# Interface edits in a minibinder against riboflavin kinase

The target is riboflavin kinase from Pentapetalae.

Target sequence: MMNSSGSASCCADIKISAVVLDLDGTLLDTENATKSVLKEFLAKYGKNLDKEKEDRKRLGMTLQASAATIVKDYDLPFTPNQFIDEIMPLYRDKWLLARPLPGANRLIKHLHKNGVPFALASNSLREYIDAKISHQEGWNEYFSTILGSDQVKSGKPSPDLLIEAARRMGVDALKCLVIEDSLVGVKAAQAAKMRVVAVPSGSEADCSLLADIVLHSLLEFQPEIWGLPLFDDWVDKALPIEPIYFRILYKTGCVTEVTDDGKSALPCQVSGLYFGWAESGMHRISKVVVGIGLLHHSSTVKRNIQIHMIDEKANEFSDQKMQLELVGYIRRLNSMEVESNNVEILEEDKSIASCGLDQSIFIHHFSAPFNNNGCCVSGEL

Starting binder sequence: MTEELRRFLERGYTYEQIAENPELRREFLELVRKYSEEAYKKVKRWMDRGIRMSIPFLKDFLA

Predicted complex (target, then binder):
């Protein structure tokens, strides 16, 4: 058990020796990358995607279980295995476009640099895991072990994947920390008697009651809680991040995300206070501070976006579409912002951003003009 | 942990109830401080940052 409190108390030190990471929805945003696949496939067979059926979430299901429900729900002329054979090439093409979730690369590189063993444990088949991570620089080399559901007797919520990961790393299972986005993964960690941090990709209510700690994103991860080596990458109260790109429509007093077919381009883990650059239709690049919150209303989650243009009057940008490039992270939302369902950009936030955007580490990641698709974060121009 | 802190954590409050109620938050943090100044500094920092922790986790950290 690893504990960052040191020697000042009688408490048991919490000391984590190794980390076990989930893949989909924890490290990679595979859901957004593959969101069109089922719709395109169903169209080939004269079927229309039914949002009510898809709102019944298949998160954390095995491939076989998911396939069986789809074949039944849409009355497809396939066995579940035939369906998998037909649709899997379409999924494979899209997995190559999945991006790391906020803080995922940062965490992986940090653990590697500091010699902390870590494993990948996923309900995906090993072959699919390999395909999903194939374009992520360093990942294949950094994980001590990579486990798919076909390499154990039972996938999550069974503890088998996690226990086998610990065994292959040569560490005490009781000294492992699991990081997960799903209820089935949190349950697997509990069954393995491992500590678990949840970074939910869906409803936090499912994970919040069971996990040791709940985060909105891996940018909020604090390794010192677990006795792990501290991060050392904050610059003047701001964290450099891999750029996050999205488009907004700025109207008098209101900011809305420009979406494709009503679906956000951002994973729900993009929340908090950020800063970066805005480019308008007049090719004007401006400094911005952006607060991004999540609205919980009944069973839906909606995003609340607030923006402050540094050195600009807000009215000058009314009724414009803008491309945003977030390059720095300041903080998570505080309790009052969450409770009031209202993101507030503080004067200190503005000061941190203004100072940061004068520094080279935070300057201009729009290396190409406007991003043609609005979602490229690979660093390719 | 002290017996007083253990009894507090066993009263059945959720973490959110402790963190969001100024009186419970103050009582909790004073009990943590009485147990350990180092633990107090860490727990206060985590709570001030809005870190969402479970009561079982806090019991283990403060045990």
């Amino acid at each position: 058990m690893m504990n960052s409190s040191g020697s000042a108390s009688c408490c048991a030190d919490i000391k984590i020796s190794a980390v076990v990471l989930d893949l989909d929805g924890t490290l990679l945003d595979t859901e957004n990358a593959t969101k069109s696949v089922l719709k395109e496939f169903l169209a080939k067979y004269g079927k229309n995607l039914d949002k009510e059926k898809e709102d019944r979430k298949r998160l954390g299901m095995t491939l076989q279980a998911s396939a069986a429900t789809i074949v039944k729900d849409y009355d497809l002329p396939f066995t579940p295995n035939q369906f998998i054979d037909e649709i899997m090439p379409l999924y494979r093409d899209k997995w190559l476009l999945a991006r790391p979730l906020p803080g995922a690369n940062r965490l992986i590189k940090h653990l590697h640099k500091n010699g902390v063993p870590f494993a990948l444990a996923s309900n995906s088949l090993r072959e699919y895991i390999d395909a999903k991570i194939s374009h992520q620089e360093g990942w294949n080399e950094y994980f001590s072990t990579i486990l798919g559901s076909d390499q154990v007797k039972s996938g999550k919520p069974s503890p088998d994947l996690l226990i086998e990961a610990a065994r292959r790393m040569g560490v005490d299972a009781l000294k492992c920390l699991v990081i997960e986005d799903s209820l089935v993964g949190v349950k697997a960690a509990q069954a393995a008697k491992m500590r678990v941090v949840a970074v939910p990709s869906g409803s936090e209510a499912d994970c919040s009651l069971l996990a040791d700690i709940v985060l909105h994103s891996l940018l909020e991860f604090q390794p010192e809680i677990w006795g792990l080596p501290l991060f050392d990458d904050w610059v003047d109260k701001a964290l450099p991040i891999e750029p996050i790109y999205f488009r907004i429509l700025y109207k008098t007093g209101c900011v809305t995300e420009v979406t494709d077919d009503g679906k956000s381009a951002l994973p729900c883990q993009v929340s908090g206070l950020y800063f970066g650059w805005a480019e308008s239709g007049m090719h004007r690049i401006s400094k911005v501070v952006v607060g991004i919150g999540l609205l919980h209303h009944s069973s839906t989650v909606k995003r609340n976006i607030q923006i402050h243009m540094i050195d600009e009057k807000a009215n000058e940008f009314s009724d414009q579409k803008m491309q945003l490039e977030l390059v720095g992270y300041i903080r998570r939302l505080n309790s009052m912002e969450v409770e009031s369902n209202n993101v507030e950009i503080l004067e200190e936030d503005k000061s941190i951003a203004s100072c940061g955007l004068d520094q080279s580490i935070f300057i201009h990641h729009f290396s190409a003009p406007f991003n043609n698709n609005g979602c490229c974060v690979s660093g390719e121009l | 942990m002290t017996e007083e802190l253990r009894r507090f954590l066993e009263r059945g409050y959720t973490y959110e109830q402790i963190a969001e109620n100024p009186e419970l938050r103050r009582e909790f943090l004073e009990l943590v401080r009485k147990y350990s100044e180092e633990a107090y500094k860490k727990v206060k920092r985590w709570m001030d940052r809005g870190i969402r922790m479970s009561i079982p986790f806090l019991k283990d950290f403060l045990a």

All structures and binding outcomes described here are computed predictions, not measurements.

## 1. Candidate S36T

Binder S36, in a loop, only grazes target S9. Compared with the starting design, S36T is predicted to reduce affinity. The candidate cannot be placed reliably on the target, so contacts do not explain the loss, although the loop may accommodate a β-branched side chain poorly. S36 stays.

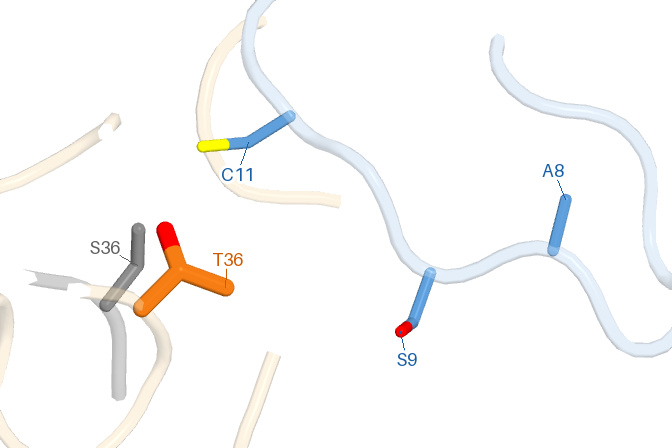
S36T near target A8, S9 and C11, with the old side chain in gray, the new one in orange and target residues in blue. Here and below, any dashes link polar atoms that lie close in one sampled model; the description keeps to bonds found in a majority of the models.

## 2. Candidate E20R

Binder E20, in helix 2, lies close to the like-charged target E339. As modelled, E20R makes little difference to binding. The arginine forms a salt bridge with E339, and binder F61 gains a backbone hydrogen bond with target A12. Solvent may screen this charge pair enough that it matters little. The edit is not kept.

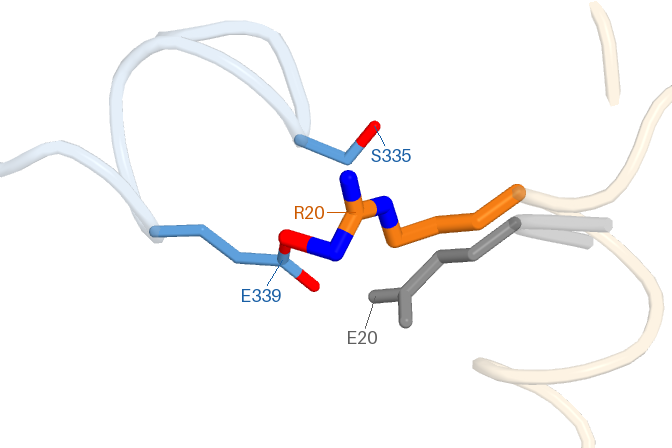
E20R beside target S335 and E339.

## 3. Candidate I51K

Binder I51, in the loop between helices 4 and 5, rests against target I213 and Q222. If I51K is made, the starting design is expected to remain by far the better binder. No dependable bound arrangement emerges, plausibly because a charge is costly to bury beside the nonpolar I213. I51 stays.

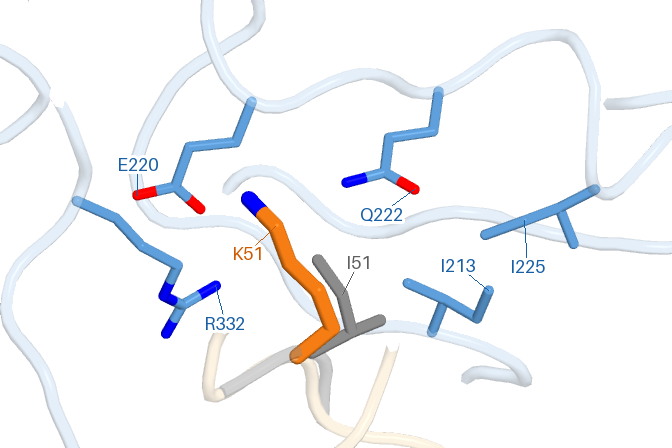
I51K, overlaid on the earlier design's pose, with target I213, E220, Q222, I225 and R332.

## 4. Candidate R52E

Binder R52, in the same loop, lies against target V214 and shares a backbone hydrogen bond with it. Compared with the starting design, R52E is predicted to enhance affinity. Glutamate keeps that bond and adds a salt bridge with target R332, the likely source of the gain. Elsewhere, binder E20 gains a hydrogen bond to target S335, and binder E16 approaches the like-charged target E339. R52E is carried forward.

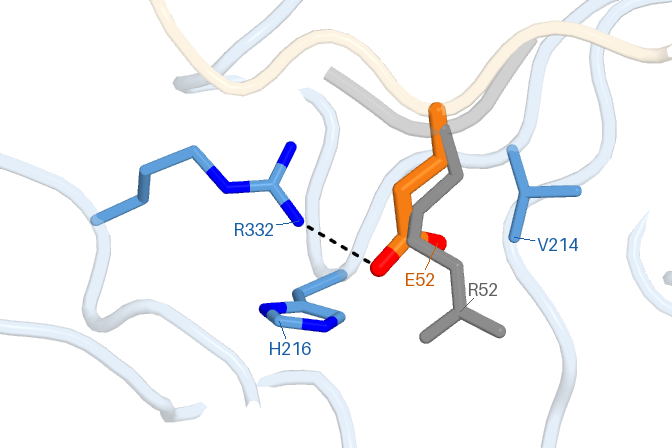
R52E with target V214, H216 and R332.

## 5. Candidate E52L

Binder E52 now pairs with both the backbone of target V214 and the charge of target R332. The predictions read E52L as a loss for binding. Leucine retains the backbone bond and leans on R332, while binder Y35 loses its packing against target C10. Nonpolar contact with R332 appears to be a poor substitute for the salt bridge. E52 stays.

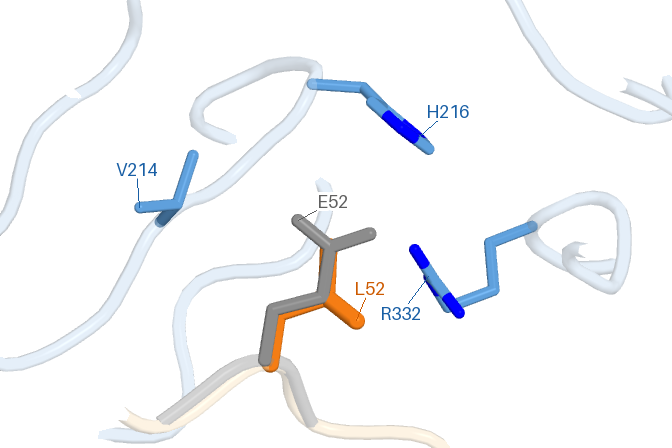
E52L with target V214, H216 and R332.

## 6. Candidate R49Q

Binder R49, in helix 4, makes a hydrogen bond to target Q222 and a salt bridge with target E224. With R49Q, the best design so far is expected to be outperformed. Glutamine keeps the hydrogen bond but gives up the salt bridge. Binder E52 settles against target V214, while binder I51 draws away from target Q222 and I225. The shorter side chain may let the loop seat better, but the contacts offer no clear explanation. R49Q is carried forward.

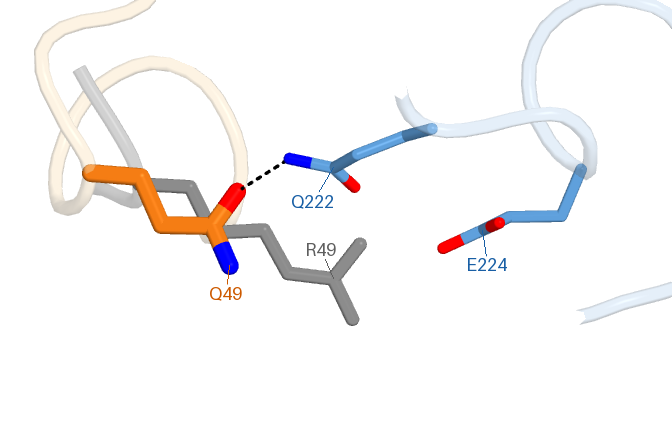
R49Q with target Q222 and E224.

## 7. Candidate Q49A and E52R

Binder Q49 hydrogen-bonds to target Q222, and binder E52 engages target V214 and R332. Compared with the best design so far, Q49A with E52R is predicted to reduce affinity. The Q222 hydrogen bond and the R332 salt bridge both disappear, although the V214 contacts persist and binder I51 regains its packing against Q222. Candidate 4 suggests that arginine at position 52 contributes to the loss, but the share due to alanine is unknown. Neither edit is kept.

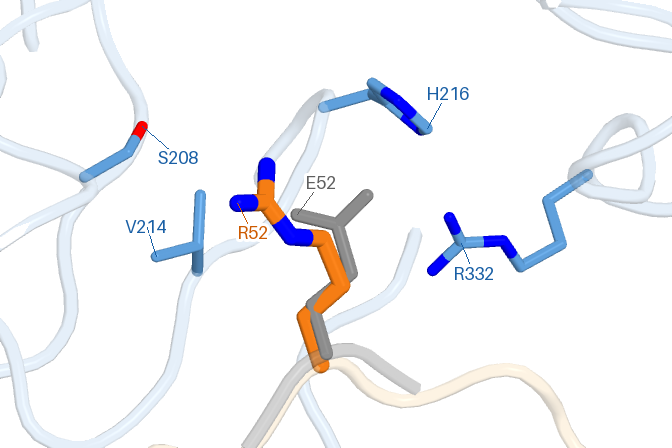
E52R with target S208, V214, H216 and R332.

## 8. Candidate Y35I and G50Y

Binder Y35, in helix 3, lies against target C10, and the backbone of binder loop residue G50 hydrogen-bonds to target R332. As modelled, Y35I with G50Y is a large loss for binding. The complex is too uncertain for new contacts to be assigned. The loop may need a backbone conformation that favors glycine, or isoleucine may fit helix 3 poorly, and the two effects cannot be separated. Both edits are dropped.

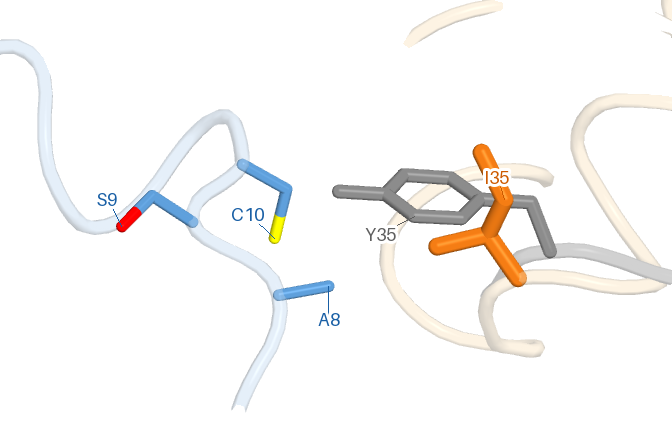
Y35I, overlaid on the earlier design's pose, with target A8, S9 and C10.

## 9. Candidate Y35H and F57Y

Binder Y35 contacts target C10, while binder F57, in helix 5, nestles among target I14, D212, I213, I225 and W226. If Y35H and F57Y are made, the best design so far is expected to remain much the stronger binder. The candidate has no reliable placement. A hydroxyl may be hard to bury in the largely nonpolar pocket around F57, though this pair of edits alone cannot establish that. Neither is kept.

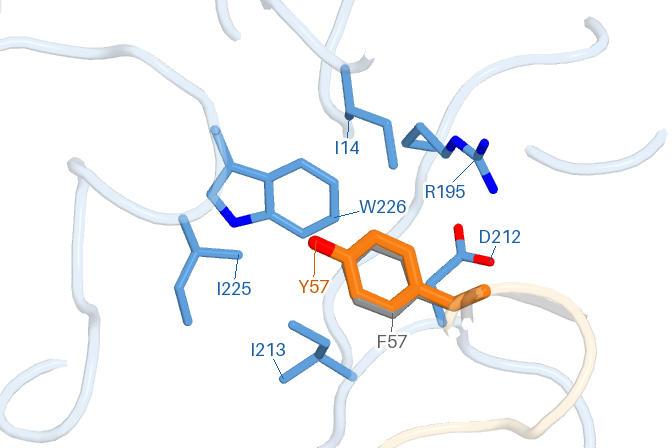
F57Y among target I14, R195, D212, I213, I225 and W226.

## 10. Candidate E16Q and M53I

Binder E16, in helix 2, sits near the like-charged target E339, and binder loop residue M53 rests on target I213. Relative to the best design so far, E16Q with M53I is predicted to enhance affinity. Q16 makes no persistent target contact, I53 only brushes target D212 and I213, and binder E20 is no longer close to E339. Reduced repulsion or a stiffer loop could account for the gain, but neither edit is tested alone. Both are carried forward.

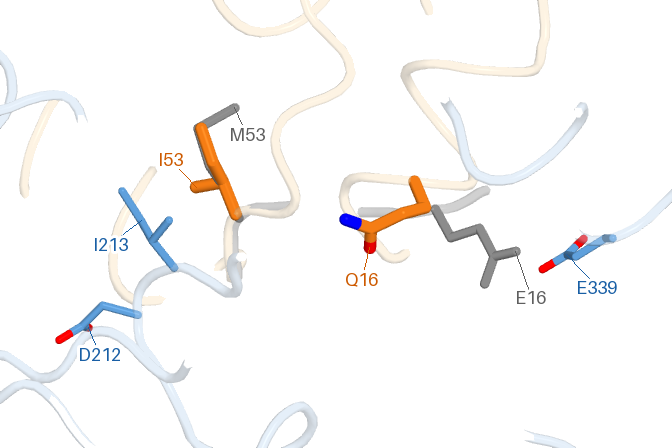
M53I and E16Q with target D212, I213 and E339.

## 11. Candidate I51W and E52Q

Binder I51 now only skims target I213, Q222, I225 and R332, while binder E52 holds target V214 and forms the R332 salt bridge. By the calculations, I51W with E52Q is a loss for binding. Tryptophan spreads across target I213, L215, E220, Q222 and R332, and glutamine keeps the V214 contacts without the salt bridge. Binder Q49 trades its Q222 hydrogen bond for a backbone one to R332, and binder E20 loses its bond to target S335. The added packing apparently fails to offset the lost polar interactions. Both edits are dropped.

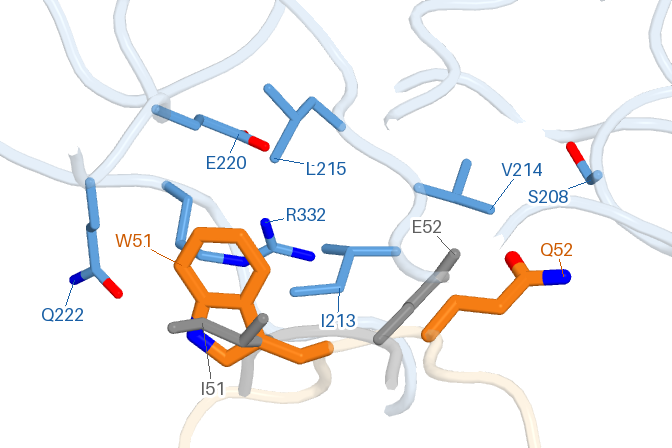
I51W and E52Q with target S208, I213, V214, L215, E220, Q222 and R332.

## 12. Candidate E52P

Binder E52 combines backbone pairing and packing at target V214 with the salt bridge to target R332. If E52P is made, the best design so far is expected to remain the better binder by a wide margin. Proline keeps the V214 contacts but loses the salt bridge, and binder F57 gains contact with target I225. Because the loss exceeds that with leucine, proline's constrained backbone and missing amide hydrogen probably add a cost. E52 stays.

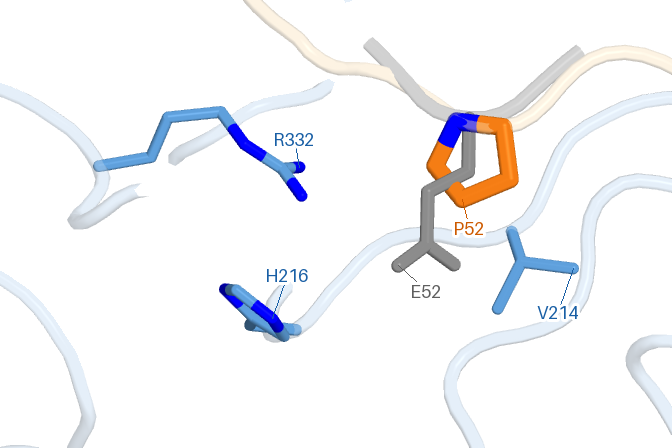
E52P with target V214, H216 and R332.

## 13. Candidate E52D

This edit shortens binder E52, the partner of target V214 and R332, by one methylene group. Compared with the best design so far, E52D is predicted to reduce affinity. Aspartate preserves the V214 contacts but forms no salt bridge, suggesting that the negative charge needs glutamate's length to reach R332. The edit is not kept.

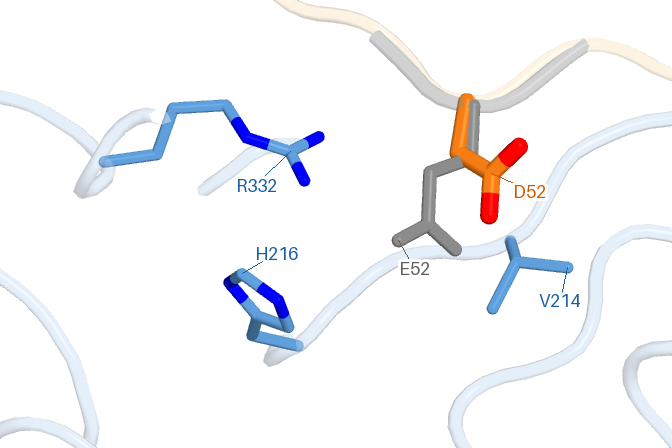
E52D with target V214, H216 and R332.

## 14. Candidate Y35H

Binder Y35 makes only glancing contact with target C10 in the best design so far. As modelled, Y35H is essentially neutral for binding. Histidine lies against C10 and hydrogen-bonds to its backbone, with no evident benefit. This tolerance points to F57Y as the likelier cause of the loss in candidate 9, although the surrounding design has since changed. Y35 stays.

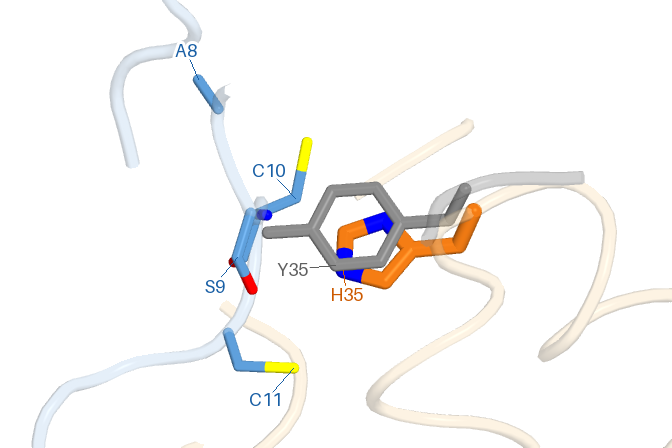
Y35H with target A8, S9, C10 and C11.

## 15. Candidate I51L

Binder I51 lightly touches target I213, Q222, I225 and R332. With I51L, the best design so far is expected to be outperformed. Leucine makes similarly light contact with Q222, I225 and R332, so the contacts do not explain the gain. Moving the branch away from the backbone may ease the loop's conformation while keeping the position nonpolar. I51L is carried forward.

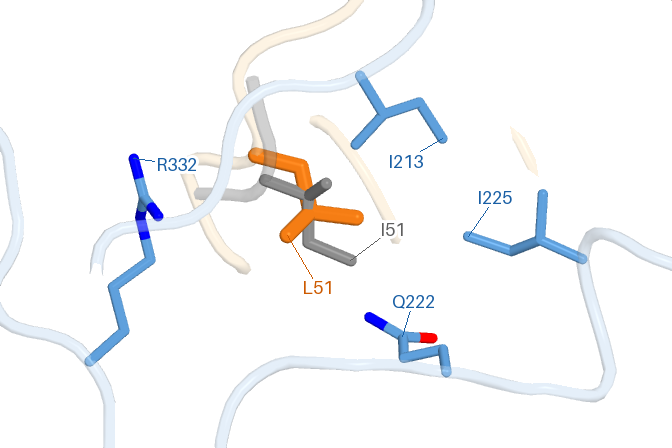
I51L with target I213, Q222, I225 and R332.

## 16. Candidate E20R

In the best design so far, binder E20 hydrogen-bonds to target S335 and again lies near target E339. Against that design, E20R is predicted to preserve affinity. Arginine keeps the hydrogen bond, rests on target M336 and forms a salt bridge with E339. As in candidate 2, the pairing seems to add little, perhaps because desolvation offsets it. The edit is not kept.

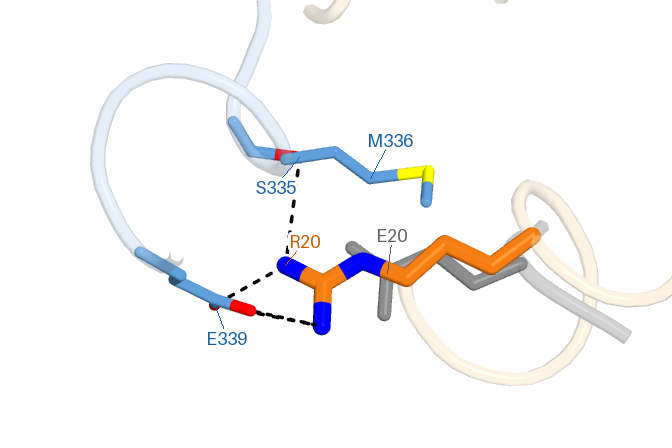
E20R with target S335, M336 and E339.

## Final design

The best design overall is candidate 15, which carries E16Q, R49Q, I51L, R52E and M53I. It is predicted to bind far better than the starting design, and its interface is modelled with confidence.

Final binder sequence: MTEELRRFLERGYTYQQIAENPELRREFLELVRKYSEEAYKKVKRWMDQGLEISIPFLKDFLA

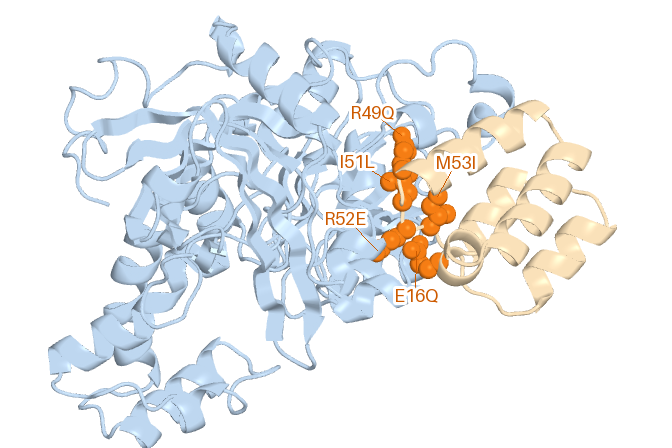
The final complex, with the target in pale blue, the binder in pale orange and the side chains that differ from the start as orange spheres.

## What the predictions favor

The predictions favor a binder loop that meets the target through its backbone: binder G50, E52 and S54 hydrogen-bond to target R332, V214 and D212, respectively. Beside this loop, binder F57 fills the mostly nonpolar pocket of target I14, D212, I213, I225 and W226. Binder W46 covers target I225, binder D60 forms a salt bridge with target R195, and binder E38 and F61 rest on target C10 and C11, although no edit tests these four positions.

Glutamate is the preferred residue at binder position 52, probably because it can reach target R332, though that salt bridge is not evident in the final model. Leucine is favored at binder position 51, and glutamine over arginine at 49. Glutamine at 16 and isoleucine at 53 are favored as a pair. Binder position 20 accepts either charge, and 35 accepts tyrosine or histidine.

The binder edits to avoid are I51K, S36T and the tested replacements of E52, above all proline. G50 and F57 are best retained and tryptophan at 51 treated with caution, although that evidence comes from paired edits. Extra packing or a new salt bridge does not by itself ensure higher predicted affinity.